Side-chain swaps in a minibinder against a Streptomyces prevent-host-death protein

The target was a prevent-host-death protein from Streptomyces, or possibly one domain of it. Its site spanned a helical surface, neighboring strands and nearby loops. Each effect below rests on a computed assessment of a predicted complex, so neither structures nor outcomes were measured.

Target sequence: MSLRAAALRTALEHALDEPVHALAIPNGIRIQVPAPDNTDTGRWRAALAALRTADRWGSNDTTDAPEIWAVVQDEVNS

Starting binder, 84 residues: MILRFRADGKDRIANVIDLGDYVLLRIRAVDEPHKIGYFAFNKKTQEFFFVGADNAESEEEYKEAEEKGKKMDFSELREKLLNQ

Structure prediction before any mutation:
Amino acid sequence: MSLRAAALRTALEHALDEPVHALAIPNGIRIQVPAPDNTDTGRWRAALAALRTADRWGSNDTTDAPEIWAVVQDEVNS
Amino acid sequence: MILRFRADGKDRIANVIDLGDYVLLRIRAVDEPHKIGYFAFNKKTQEFFFVGADNAESEEEYKEAEEKGKKMDFSELREKLLNQ
């Protein structure tokens, strides 16, 4: 796991007080964590600050419990 | 809070999350409920920024969502955000 991906995972765990799931993908790491309630503006603010460092982010439409996903790509060094 | 608006020939829904200086907006078309874009609205400049996308995790799908979002006409949504 790259330093950027580990930092994002730690930041989201801190921001959301939830376990953050990380999965290796071909060109990087996919991070997933339960989305905070829409009324929890403090957690959303903290989460957004962290998510801005990801290469891509959004949520998954799971019927009852949306989750935030983020992708951190590997730095190209080869 | 939910705002309804029209843009680009479609009825759309925005979930509004007020973050202080910015508003985070979770926007979808009524007829595409699984394609959600995240936008930030800067209250001082009144500008919208694409910041994320639902169900568009591949680089290609994400870029398509971003380009579509940059072209979206937010004039009605802006009026509703400023008049509440």

Each variant was built on the best design so far, called the template, and compared with it.

The first swap, G52L, was in binder strand 5. The glycine had no assignable contacts, because the starting binder could not be placed reliably on the target. Predicted recognition was poorer than in the template. The variant's placement was also uncertain, so contacts offered no explanation.

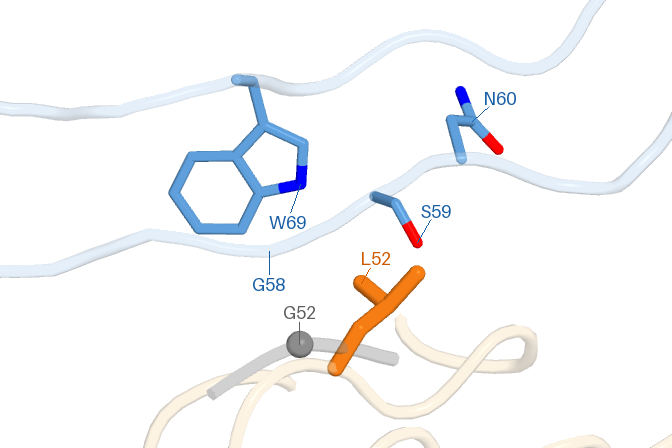
G52L near target G58, S59, N60 and W69, with the old binder laid onto the new pose (old side chain gray, new orange, target blue). Only one of the repeated predictions is pictured each time, with dashes for its possible hydrogen bonds; some don't hold up in repeat predictions, and the text doesn't count them.

D54S replaced a loop aspartate whose contacts were likewise unknown. This variant was predicted to bind more tightly and became the template. The binder now had a defined position, with its serine grazing target G58, S59, D61 and W69. Removing a negative charge near target D61 may have relieved repulsion.

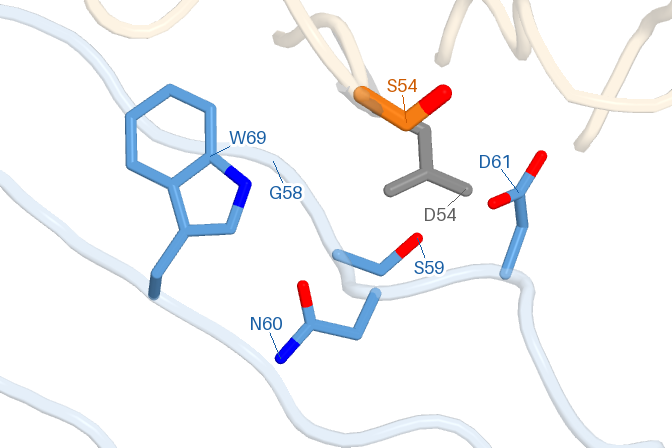
D54S with target G58, S59, N60, D61 and W69.

L19D changed a loop leucine that lay against target T41 and hydrogen-bonded through its backbone to target R45. In silico, affinity declined sharply, and the leucine stayed. The binder no longer settled into a reliable position, suggesting that this loop needed a nonpolar anchor on the helix.

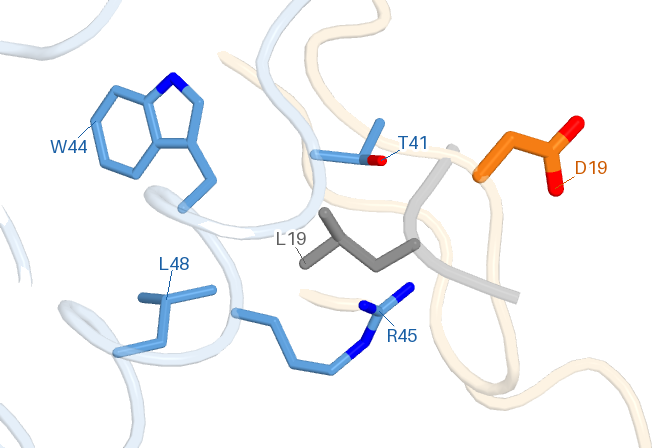
L19D laid onto the template's pose, with target T41, W44, R45 and L48.

Y22E replaced a strand 3 tyrosine that had no consistent partner on the target. Predicted recognition improved, and the swap was kept. The glutamate formed a salt bridge with target R52, probably giving an idle position a useful charge pairing.

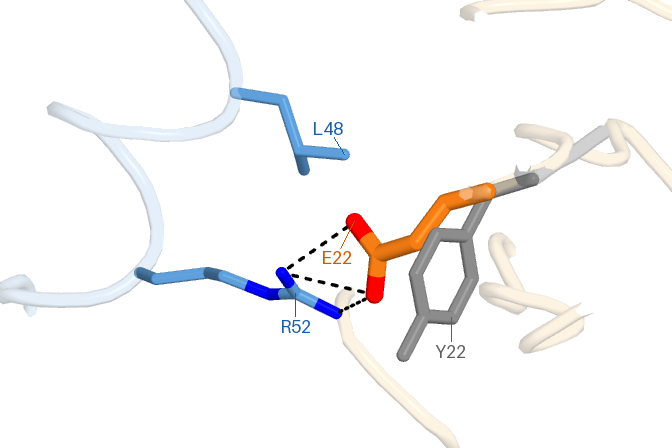
Y22E with target L48 and R52.

N55V altered a loop asparagine that brushed target S59, N60 and W69. Modelled binding was looser, so the template stood. The valine made no lasting contact, and binder Y62 came away from target W57. A branched, nonpolar residue may have suited this loop's shape less well.

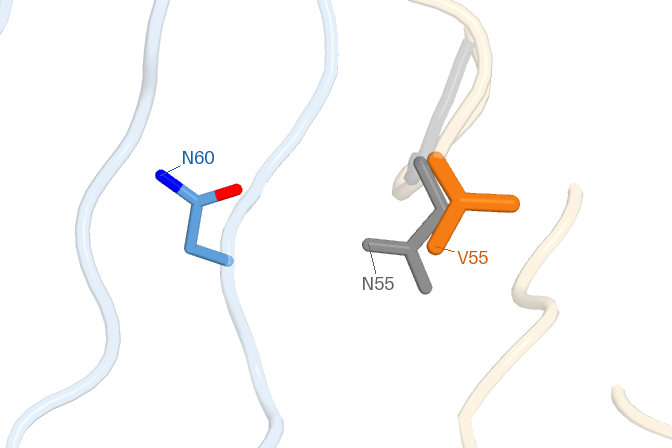
N55V with target N60.

L24F enlarged a strand 3 leucine that rested on target W44 and L48. Computed affinity declined, and the swap was dropped. The ring met target L48 and W57 instead. Binder D18 gained a backbone hydrogen bond to target R45, but binder I17, L19 and Y38 lost packing against target N38, W44 and S59, respectively. The extra bulk probably shifted the interface.

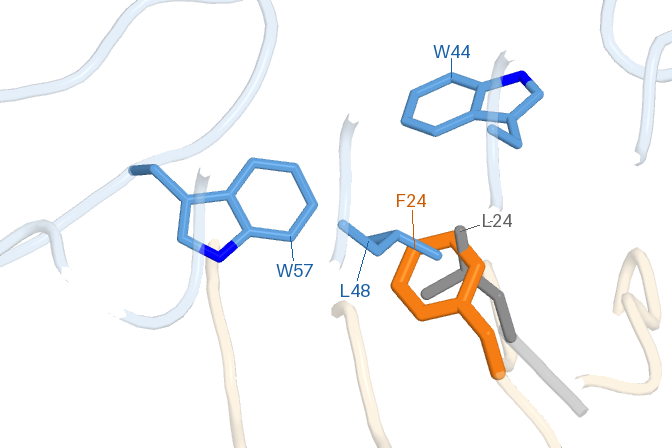
L24F with target W44, L48 and W57.

L19R returned to the loop leucine, which now lay against target T41, W44 and R45 and retained its backbone bond. Predicted recognition was far poorer, and the leucine stayed. As with aspartate, no dependable placement emerged. Since both charges did harm, lost hydrophobic packing was the likeliest shared cause.

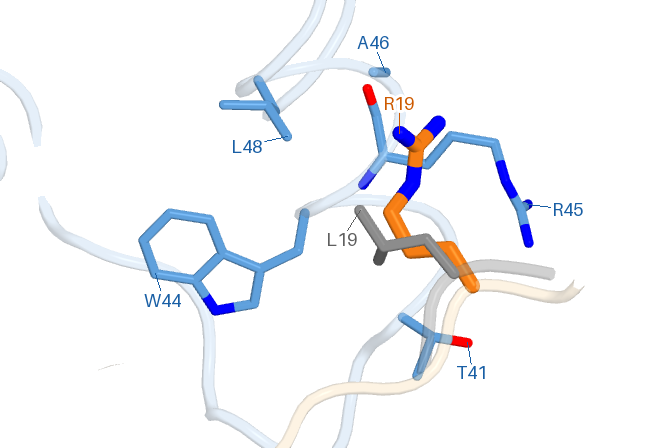
L19R laid onto the template's pose, with target T41, W44, R45, A46 and L48.

V51E changed a strand 5 valine that touched target L48 and W57, with a backbone hydrogen bond to the latter. The variant was predicted to bind far more tightly and became the template. Glutamate preserved those contacts and added both packing and a salt bridge with target R52. Its methylene groups apparently stood in for valine while its charged tip reached the arginine.

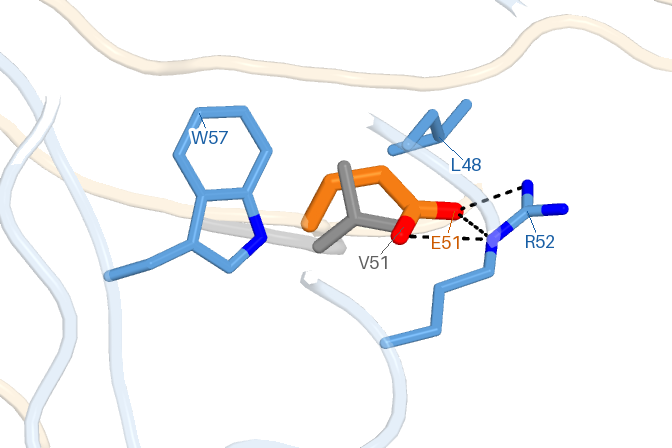
V51E with target L48, R52 and W57.

A40T replaced a strand 4 alanine that just reached target R52. In silico, affinity was about on par with the template, which was retained. Threonine hydrogen-bonded to that arginine, but binder L24 and E51 lost contact with target L48, and binder Y62 lost its hydrogen bond to the backbone of target W57. The gain and losses may have cancelled.

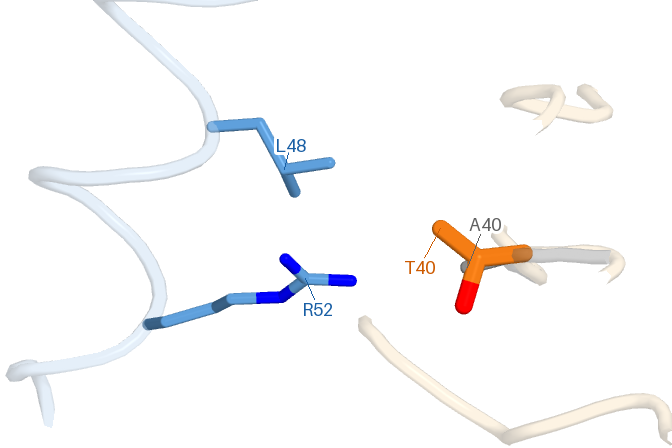
A40T with target L48 and R52.

One variant combined I36F, Y62F and K68E. The binder's loop residue I36 leaned on target D61. In binder helix 1, Y62 touched target R56, W57 and W69 and bonded to the W57 backbone, while K68 had no regular partner. Predicted recognition roughly equalled the template's, and none of the swaps was kept. Binder F36 still met target D61, F62 retained only target R56 and W69, and E68 remained unengaged. Binder N55 gained a backbone-to-backbone hydrogen bond with target S59, while binder E51 left target L48. The individual effects could not be separated.

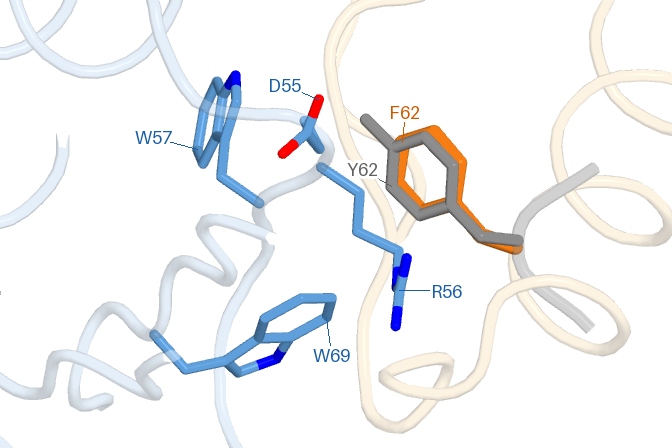
Y62F with target D55, R56, W57 and W69.

R26L replaced a strand 3 arginine that formed a salt bridge with target D61. The variant was expected to bind much like the template and was set aside. Leucine only skimmed target N38. Binder N55 gained the backbone bond with target S59, while binder L24 left target L48 and binder Y62 lost its bond to target W57. The salt bridge seemed dispensable.

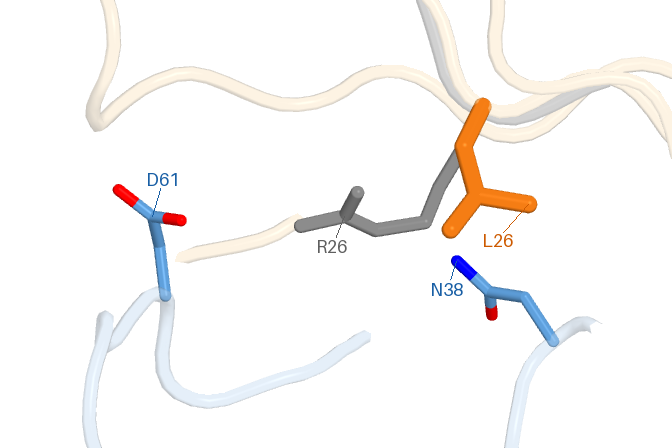
R26L with target N38 and D61.

L24M revisited the leucine resting on target W44 and L48. Computed affinity declined, so leucine remained. Methionine touched the same pair, binder N55 gained its backbone bond with target S59, and binder Y62 lost its bond to target W57. These contacts did not clearly explain the decline, though the two swaps at position 24 suggested a preference for leucine's compact shape.

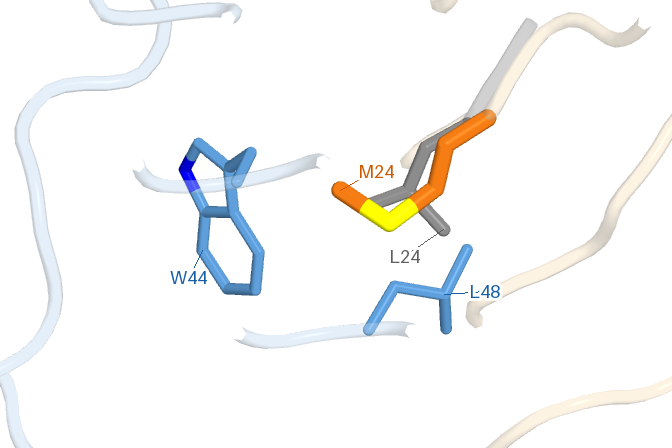
L24M with target W44 and L48.

R26Q, F49K and S58D came together. Binder R26 paired with target D61, binder F49 in strand 5 had no stable contact, and the binder's loop residue S58 grazed target R56. Predicted recognition improved, and all three swaps entered the template. The glutamine hydrogen-bonded to target N38, and the aspartate lightly touched target R56, perhaps adding charge attraction. The lysine, however, sat near the like charge of target R52, and binder Y62 lost both its packing and its bond with target W57. No single swap could be credited.

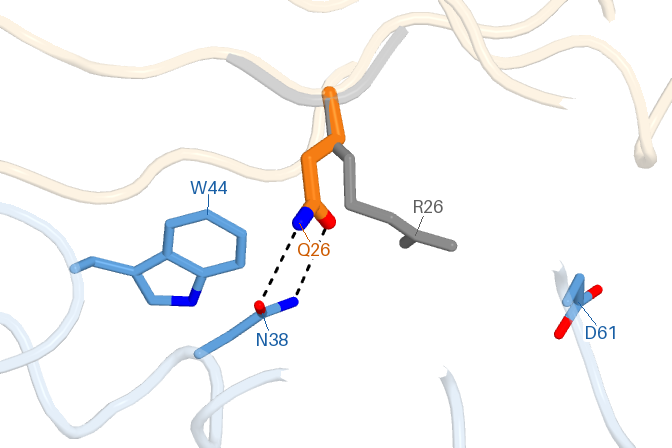
R26Q with target N38, W44 and D61.

D58Q then changed that loop aspartate beside target R56. Modelled binding was far looser, and aspartate stayed. Glutamine found no steady partner, binder E51 lost packing against target L48 and R52, and binder S54 lost packing against target S59. The acid may have helped position the loop, although its light contact hardly explained so large an effect.

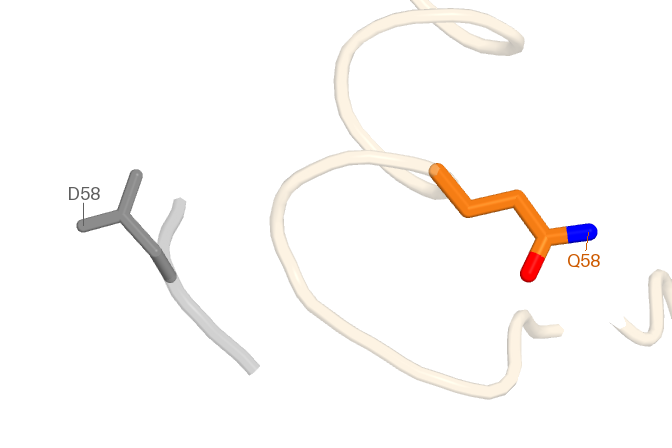
D58Q, with the old binder laid onto the new pose.

Y62D replaced the helix 1 tyrosine, which now rested on target R56 and W69. In silico, affinity fell below the template's, and the swap was discarded. Aspartate kept only the arginine contact, and binder E51 and S54 lost the same packing as in D58Q. The short side chain probably could not span both target residues.

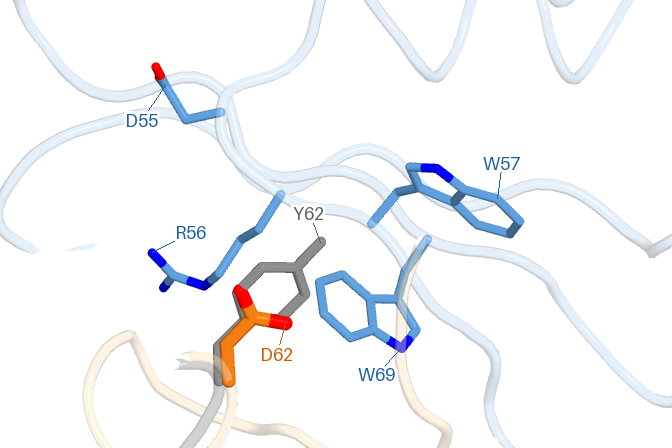
Y62D with target D55, R56, W57 and W69.

S54H enlarged the loop serine lying against target S59. Predicted recognition was poorer, so serine remained. Histidine nevertheless touched target S59, N60 and D61 and hydrogen-bonded to the first and last, while binder N55 gained contact with target N60. The added contacts did not explain the result, but burying a larger polar group may have cost more than it returned.

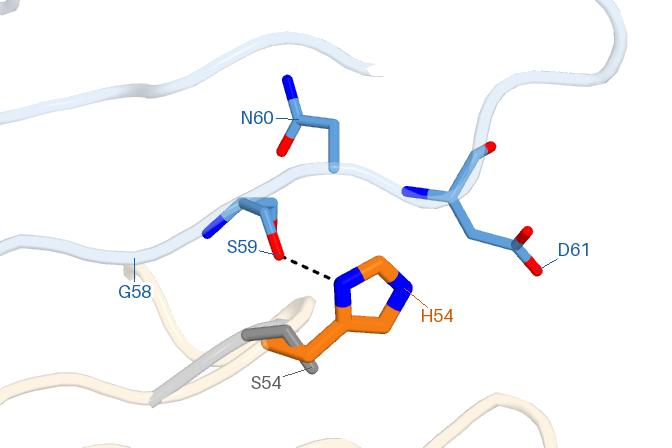
S54H with target G58, S59, N60 and D61.

Y62F, this time alone, removed the hydroxyl from the tyrosine touching target R56 and W69. The variant was predicted to bind far more loosely and was not kept. Phenylalanine held no consistent contact, and binder E51 and S54 again lost packing. New salt bridges joined binder R28 to target D61 and binder E59 to target R56, and the backbone of binder S54 bonded to target W69, suggesting a shifted pose. Because the earlier combination had tolerated this swap, the hydroxyl's value probably depended on the surrounding sequence.

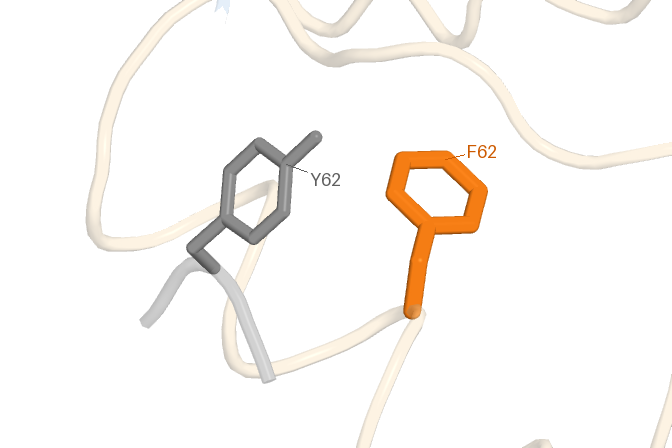
Y62F, with the old binder laid onto the new pose.

The best design therefore carried Y22E, R26Q, F49K, V51E, D54S and S58D. Its predicted binding was far better than that of the start, and its interface was modelled with confidence.

Final binder: MILRFRADGKDRIANVIDLGDEVLLQIRAVDEPHKIGYFAFNKKTQEFKFEGASNAEDEEEYKEAEEKGKKMDFSELREKLLNQ

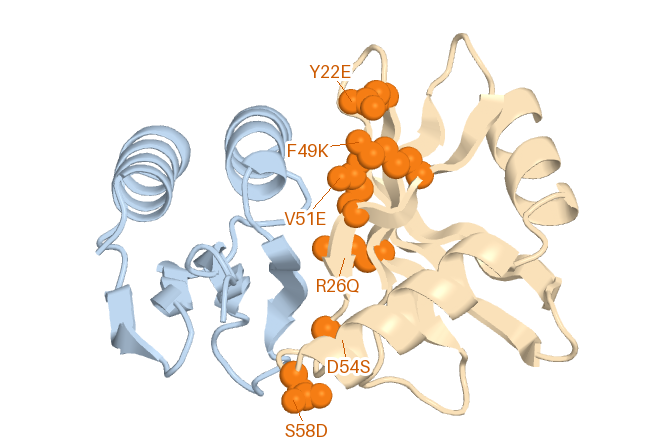
The final complex, with the target pale blue, the binder pale orange and side chains that differ from the start as orange spheres.

Against the target's helical surface, the predictions favored aliphatic side chains, with binder I17, L19 and L24 together covering target T41, W44, R45 and L48. They favored glutamates at binder positions 22 and 51, both pairing with target R52. Along the target's strand, binder E51, A53 and N55 supplied backbone hydrogen bonds to target W57 and S59, while binder Y38 lay across the same stretch. Binder E57 paired with target R30, binder Q26 bonded to target N38, and binder Y62 rested on target R56 and W69.

In the final setting, the predictions also favored a small, neutral serine at binder position 54, aspartate at 58 and tyrosine at 62. Across the series, they disfavored either charge at position 19, phenylalanine or methionine at 24, and valine at 55, and they did not reward swaps whose new polar contacts came at the expense of packing around binder E51.